The target is a tail terminator protein: MKIQELIAWIKQRAPGTYFPFMFPTTGPDACSVVTLQAGGAKDRDTGVSFPAFQVLVRGAVRDFEETEARAYAIFNTIANRKEQRIGADSVVVIYPVGSVPFFIGVDEVQRPVFSMNFNLIIRP

The starting design is a 74-residue minibinder: SAPLQEYFMLQESKRALARQLRQVQEEVRANRGTMSAAELAEYEQMMRWLTERLRDYSAQQVRLLAEEERLRRQ

Predicted starting complex, target first:
């Protein structure tokens, strides 16, 4: 799958402002970043692949509660979905690393950031 | 293991929460004499949220260690 296909899939289910790879230098305080990571090696016997992706959720300055609520809204919509099509990929399951979105800190201007990580199992 | 992986991710998150809590507490201590009641209430709400998350993540870490022990016995 391509990063743009993943963002479109997420945005359709959890509408909002999403950027690939990094927060832009300009843009709204409240927004999200999606990073797509190559997984480990494909299973040699089956051709199944195991990519991963991360969603970072940023909120308004010192708005910890609303940023957390937004992170959970995204997390609960994506986590443990089965039998999805994302781009050309047949996804068996999307499962989280960990059970909750995690606060990871604030940026230079005190905007809170939460992280959530997902593993994918993709059919050959 | 998945329980230990989450345990250490929560440990890092708790460090970030603790740093933020210390920063907010210091700002209140340093500026209390000039804060409005509304400002103080906002800071107190932030401190409650940070403290609650530290507590919740610690409780989750206890559950993760129990899960790890159960998996080791299998």

The site has two neighbouring parts. In one, a target loop running from Val97 to Pro101 leads into a strand carrying Phe102, Phe103, Ile104 and Val106, with Gln110 nearby. In the other, a target helix presents Phe64, Glu65 and Glu68, next to Arg62 in a loop. The binder's first helix runs along the loop and strand and reaches as far as Arg62, while its second helix meets the target helix.

Nothing here is measured in an assay: all structures and effects on binding are computed predictions. Each round alters the template, meaning the best design so far, and is judged against it.

Round 1, Leu10→Ala: probably a better binder. In the binder's first helix, Leu10 rests against the target's Phe102, whereas alanine hardly reaches that ring. The binder's Glu6 and Tyr57 now settle against Phe102, and Tyr57 hydrogen-bonds to the backbone of the target's Phe103, although some contacts with the target's Val97, Ile104 and Phe64 are lost. The smaller side chain may make room for its neighbours. Ala10 goes into the template.

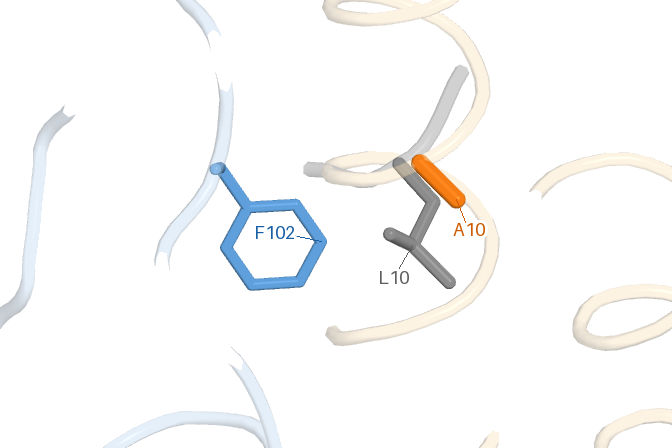
Leu10→Ala beside the target's Phe102, with the old side chain in gray, the new one in orange and the target in blue. Dashes in these pictures mark polar contacts in a single prediction; the discussion ignores those that don't recur across predictions.

In round 2, the predicted binding outcome for Glu6→Tyr + Gln45→Tyr, compared with the template, is a large loss. Glu6, early in the binder's first helix, hydrogen-bonds to both the backbone and side chain of the target's Ser99. Tyrosine gives up those bonds, lying against the target's Val97 and Gly98 and bonding to the Gly98 backbone. On the binder's second helix, Tyr45 preserves a hydrogen bond to the target's Glu65. Suspicion falls on position 6, but the two changes are not separated.

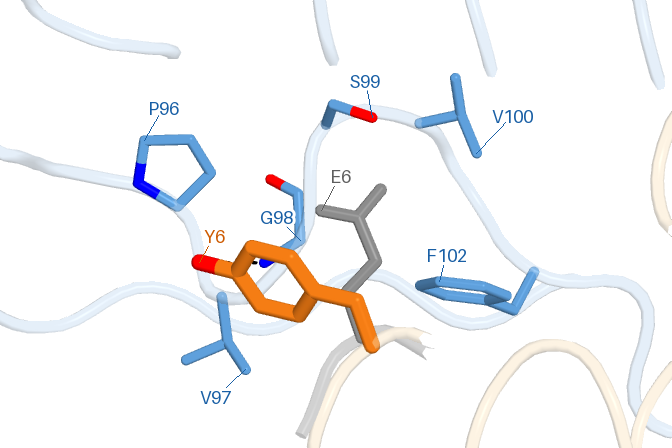
Glu6→Tyr, with the target's Pro96 to Val100 and Phe102.

In the model, round 3's Trp49→Tyr appears to leave the design far worse at binding. Trp49, on the binder's second helix, lies against the target's Phe64, Glu65, Glu68 and Phe114 and hydrogen-bonds to Glu68. The tyrosine variant cannot be placed reliably on the target. A plausible reading is that a single ring cannot cover the surface that tryptophan's fused rings do.

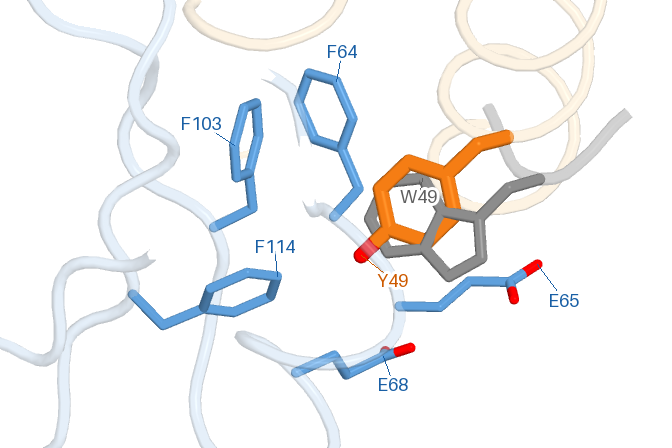
Trp49→Tyr among the target's Phe64, Glu65, Glu68, Phe103 and Phe114.

Round 4, Glu6→Lys: predicted to be a much worse binder. No dependable bound structure emerges, so we can reason only from what is removed. Glutamate accepts hydrogen bonds at the target's Ser99, and lysine, a positively charged donor, is unlikely to take over that role.

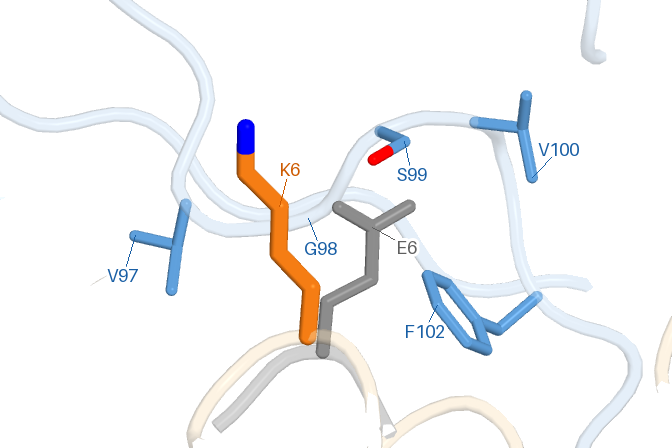
Glu6→Lys beside the target's Val97 to Val100 and Phe102.

For Leu50→Pro in round 5, the computed outcome relative to the template is a steep loss in binding. The binder's Leu50 only grazes the target's Phe64, yet with proline the arrangement of the complex becomes uncertain. Proline lacks the backbone hydrogen that a helix needs, so it probably distorts the binder's second helix right beside Trp49.

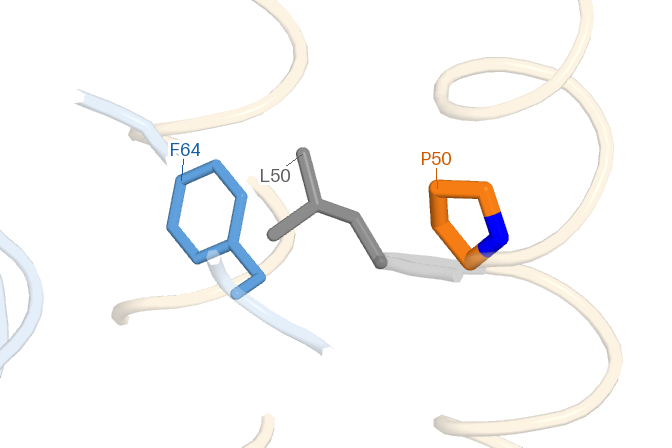
Leu50→Pro, laid onto the template's pose, near the target's Phe64.

As modelled, Ala16→Ile in round 6 appears to make binding much weaker. Ala16, in the binder's first helix, sits against the target's Phe103, and isoleucine reaches Ile104 as well. Meanwhile the binder's Gln20 leaves Phe103 and hydrogen-bonds to the target's Gln110. Added contact need not mean a better fit: the branched side chain may be pushing the helix off its seat on the strand.

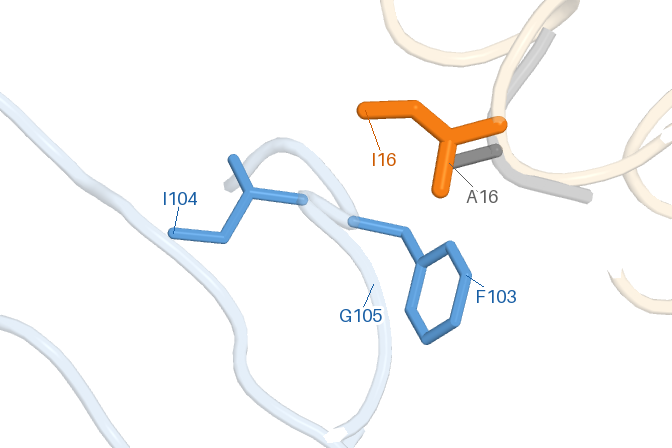
Ala16→Ile against the target's Phe103, Ile104 and Gly105.

Round 7, Ala10→Ile: expected to be a worse binder. Isoleucine restores contact between position 10 and the target's Phe102, and the binder's Glu6 and Tyr57 both lose theirs with that ring. The binder's Gln20 also shifts from the target's Phe103 toward Phe64 and Gln110. Around Phe102 this reverses round 1, supporting the idea that bulk at position 10 crowds out more useful contacts.

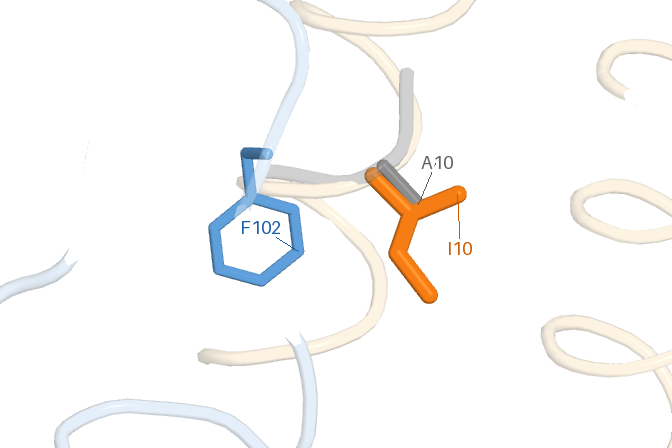
Ala10→Ile next to the target's Phe102.

The predicted result of Glu6→Asn in round 8, set against the template, is a large drop in binding. Asparagine bonds to the backbone of the target's Gly98 but has no hold on Ser99 or Phe102, and the binder's Met9 comes away from the target's Val97. Polarity alone seems insufficient here, since this side chain has neither glutamate's reach nor its charge.

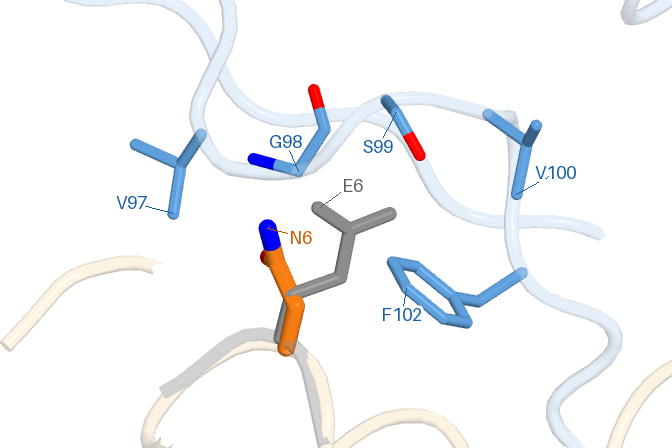
Glu6→Asn, with the target's Val97, Gly98, Ser99, Val100 and Phe102.

In this model, round 9's Ala16→Asn appears to leave the binder far less able to bind. The variant has no well-defined position on the target. Asparagine would bring a larger, polar group to the spot where alanine meets the target's Phe103. Taken with isoleucine, it suggests that space at position 16 is tight whatever the chemistry.

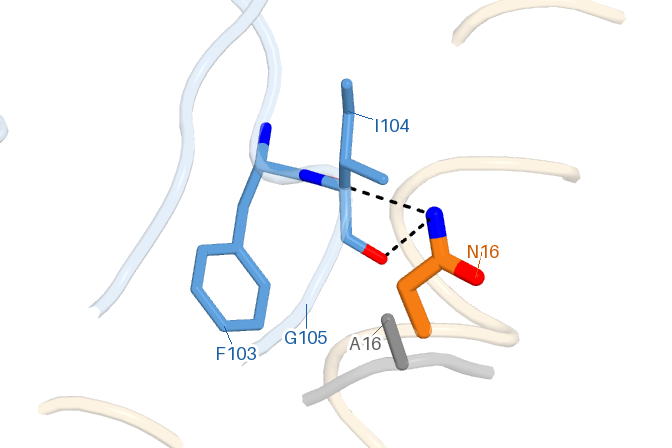
Ala16→Asn by the target strand from Phe103 to Gly105.

Round 10, Glu27→Lys: a worse binder, by prediction. Late in the binder's first helix, Glu27 forms a salt bridge with the target's Arg62. Lysine finds no lasting partner, and the binder's Tyr43 loses its own hydrogen bond to Arg62, while Gln20 shifts as in round 7. Replacing an attraction with a like charge is the likely cost.

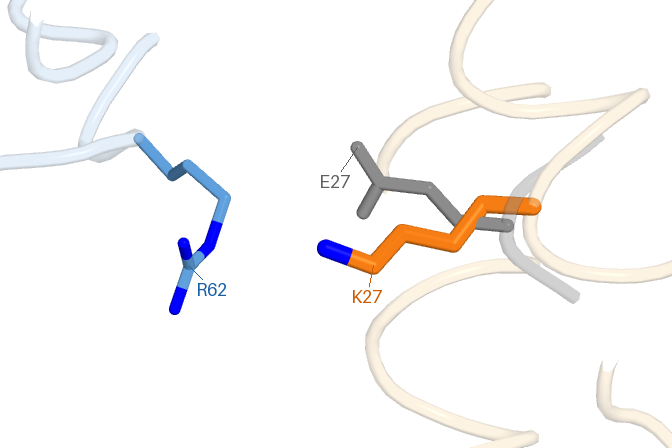
Glu27→Lys and the target's Arg62.

With the template as the point of comparison, the modelled binding outcome for Glu27→Leu in round 11 is a heavy loss. Leucine cannot pair with the target's Arg62, and the model settles on no trustworthy complex. Losing the acid therefore seems harmful even without charge repulsion. The contacts do not explain why leucine fares worse than lysine.

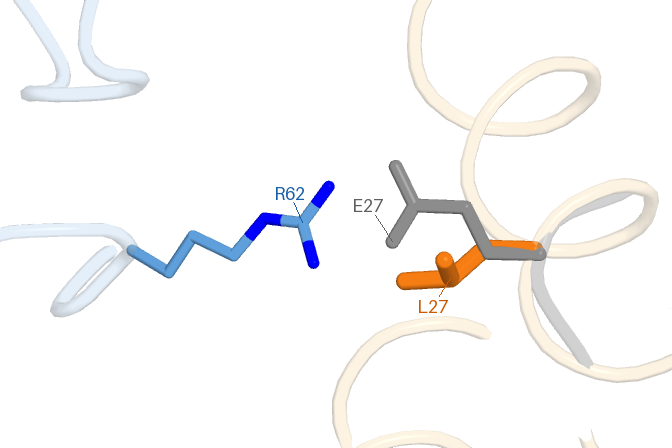
Glu27→Leu, overlaid on the template's pose, with the target's Arg62.

By the model's estimate, Trp49→Asn in round 12 leaves the design much worse at binding. Asparagine can donate a hydrogen bond, as tryptophan does to the target's Glu68, but offers little surface to the target's Phe64 and Phe114. As with tyrosine, the bound geometry is unresolved, which points to the size and shape of the whole indole ring system.

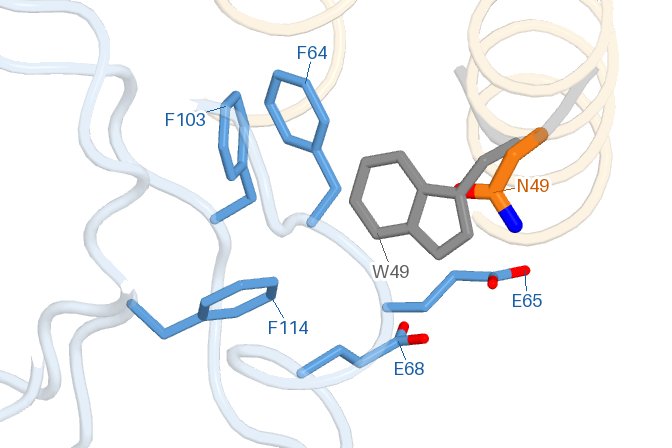
Trp49→Asn, placed on the template's pose, among the target's Phe64, Glu65, Glu68, Phe103 and Phe114.

Round 13, Ser13→Tyr + Glu27→Gln: predicted to be a far poorer binder. Ser13, in the binder's first helix, hydrogen-bonds to the backbone of the target's Phe103, a close approach that may leave no room for a ring. Glutamine at 27 removes the charge that pairs with the target's Arg62. Either change could be responsible, and there is no reliable structure to help decide.

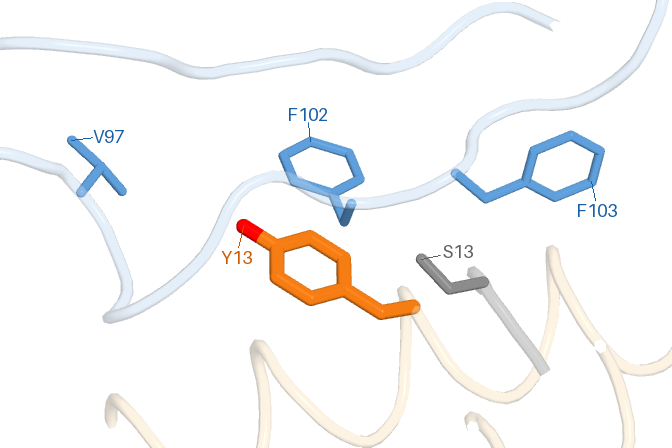
Ser13→Tyr near the target's Val97, Phe102 and Phe103.

In round 14, the computed binding outcome for Glu6→Asp + Gln60→Ile, against the template, is a loss. Aspartate keeps the negative charge but is one carbon shorter, touching the target's Gly98 without bonding to Ser99, and the binder's Met9 again loses the target's Val97. On the binder's second helix, position 60 trades a hydrogen bond to Ser99 for nonpolar contact with the target's Val100. This round alone cannot apportion the loss, and the template stays as it is.

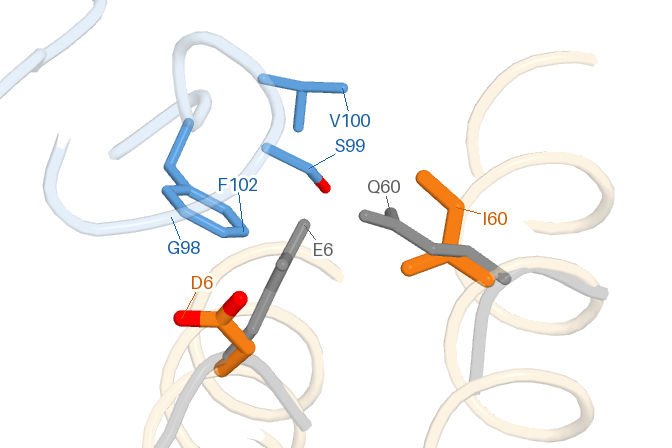
Glu6→Asp + Gln60→Ile around the target's Gly98, Ser99, Val100 and Phe102.

In the model, round 15's Ser13→Ile appears to weaken binding greatly. Isoleucine has no hydroxyl to offer the backbone of the target's Phe103, and no convincing placement of the binder is found. This time position 13 is shown to be sensitive by itself, though the missing bond and the added bulk remain equally possible causes.

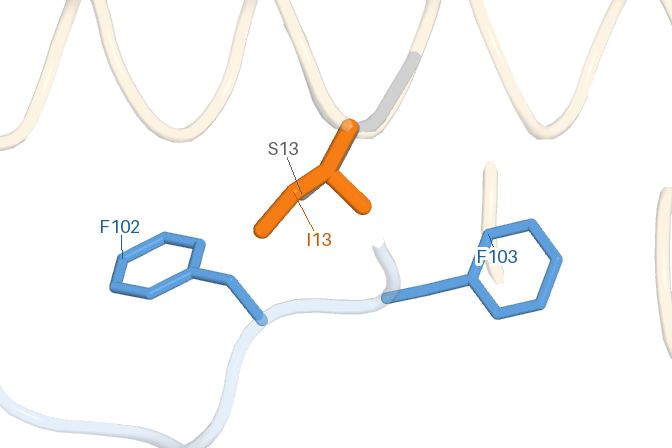
Ser13→Ile, laid onto the template's pose, beside the target's Phe102 and Phe103.

Round 16, Gln20→Phe + Glu27→Met: expected to bind much worse. Gln20, in the binder's first helix, touches the target's Phe103 and Val106. Phenylalanine keeps Val106 but exchanges Phe103 for Phe64 and Gln110. Methionine forfeits the salt bridge to the target's Arg62, and the binder's Tyr43 and Gln45 lose their hydrogen bonds to the target's Arg62 and Glu65. Because other replacements of Glu27 are costly alone, we cannot judge the phenylalanine from this pair.

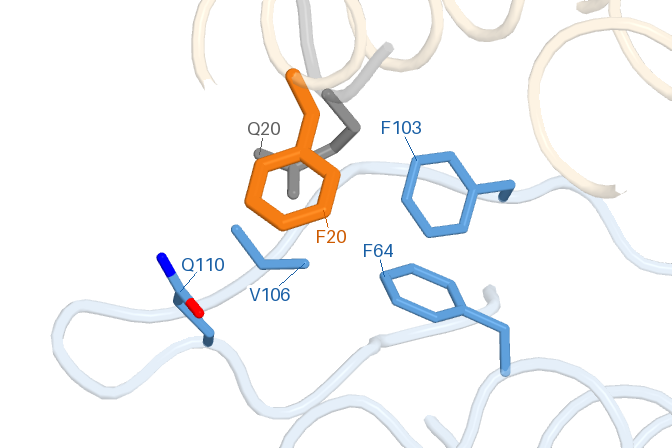
Gln20→Phe among the target's Phe64, Phe103, Val106 and Gln110.

The predicted binding outcome for Gln60→Ile in round 17, compared with the template, is a gain. Isoleucine again gives up the hydrogen bond to the target's Ser99 and lies against Val100, while the binder's Arg63 picks up a bond to Ser99. The design seems to win a hydrophobic contact at little polar cost. This also implicates Glu6→Asp in the loss of round 14, showing how a pair can conceal a helpful change. Ile60 joins Ala10 in the template.

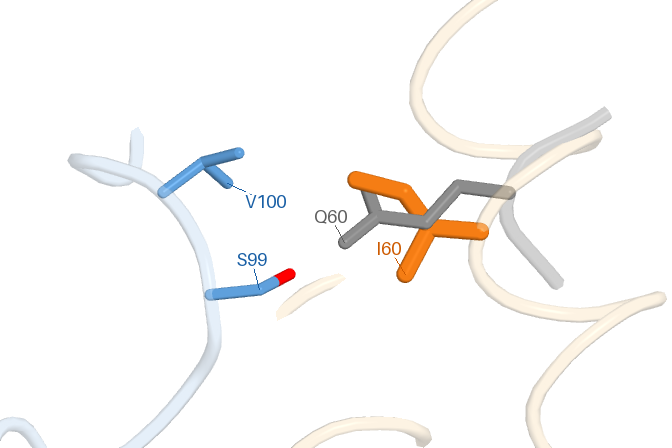
Gln60→Ile beside the target's Ser99 and Val100.

In this model, round 18's Gln20→Val + Gln45→Arg appears to leave the design better at binding. Valine keeps contact with the target's Phe103 and Val106 and adds Phe64, a nonpolar setting that should suit it, and the binder's Ala16 now reaches the target's Ile104. Arginine turns the hydrogen bond with the target's Glu65 into a salt bridge. Both are chemically reasonable, but neither is tested alone, so the credit belongs to the pair. Both are carried forward.

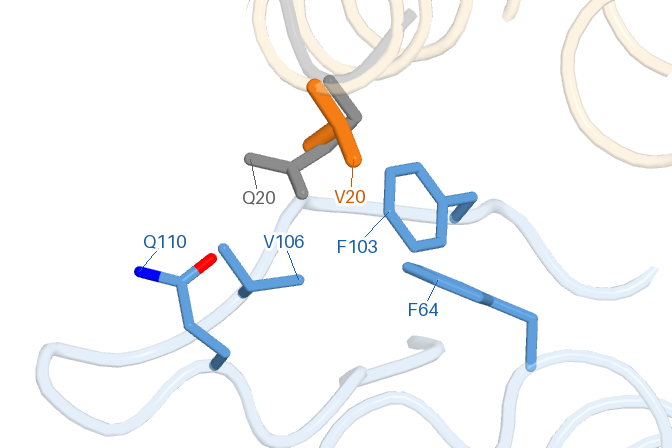
Gln20→Val, with the target's Phe64, Phe103, Val106 and Gln110.

The best design of the series carries Leu10→Ala + Gln20→Val + Gln45→Arg + Gln60→Ile. It is predicted to bind far better than the starting design, and its interface is modelled with confidence.

Its sequence is: SAPLQEYFMAQESKRALARVLRQVQEEVRANRGTMSAAELAEYERMMRWLTERLRDYSAIQVRLLAEEERLRRQ

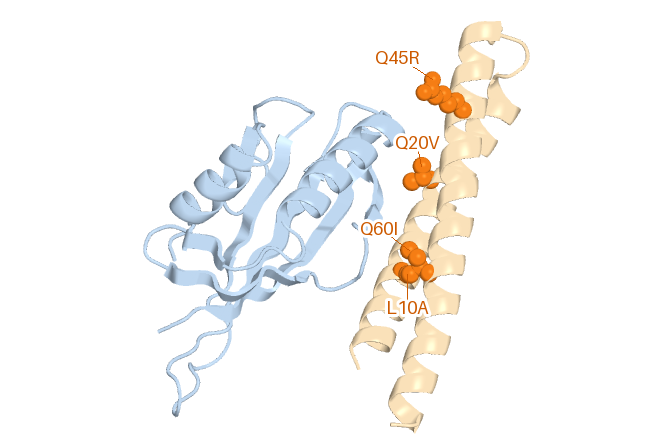
The whole final complex, with the target in pale blue, the binder in pale orange and the side chains that differ from the start as orange spheres.

What, then, does this target want? Along its loop and strand, the predictions favor a closely fitting first helix. Binder position 6 is best as glutamate, which bonds to the target's Ser99 where aspartate and asparagine fall short. Positions 10, 13 and 16 favor small side chains: alanine beside the target's Phe102, serine bonding to the Phe103 backbone, and alanine against Phe103 and Ile104. Around the target helix, the predictions favor tryptophan at binder position 49, spanning the target's Phe64, Glu65, Glu68 and Phe114, and glutamate at 27 opposite the target's Arg62.

They also favor isoleucine at binder position 60 against the target's Val100 and, as a pair, valine at 20 in the hydrophobic patch with arginine at 45 facing the target's Glu65. The binder's Met9, Leu17, Gln23, Met46, Arg53 and Tyr57 complete the modelled interface, but are never varied, so their preferences remain open. The changes to avoid, on these predictions, are added bulk at 10, 13 or 16, replacement of the glutamate at 6 or 27, a smaller side chain at 49, and proline within the second helix at 50.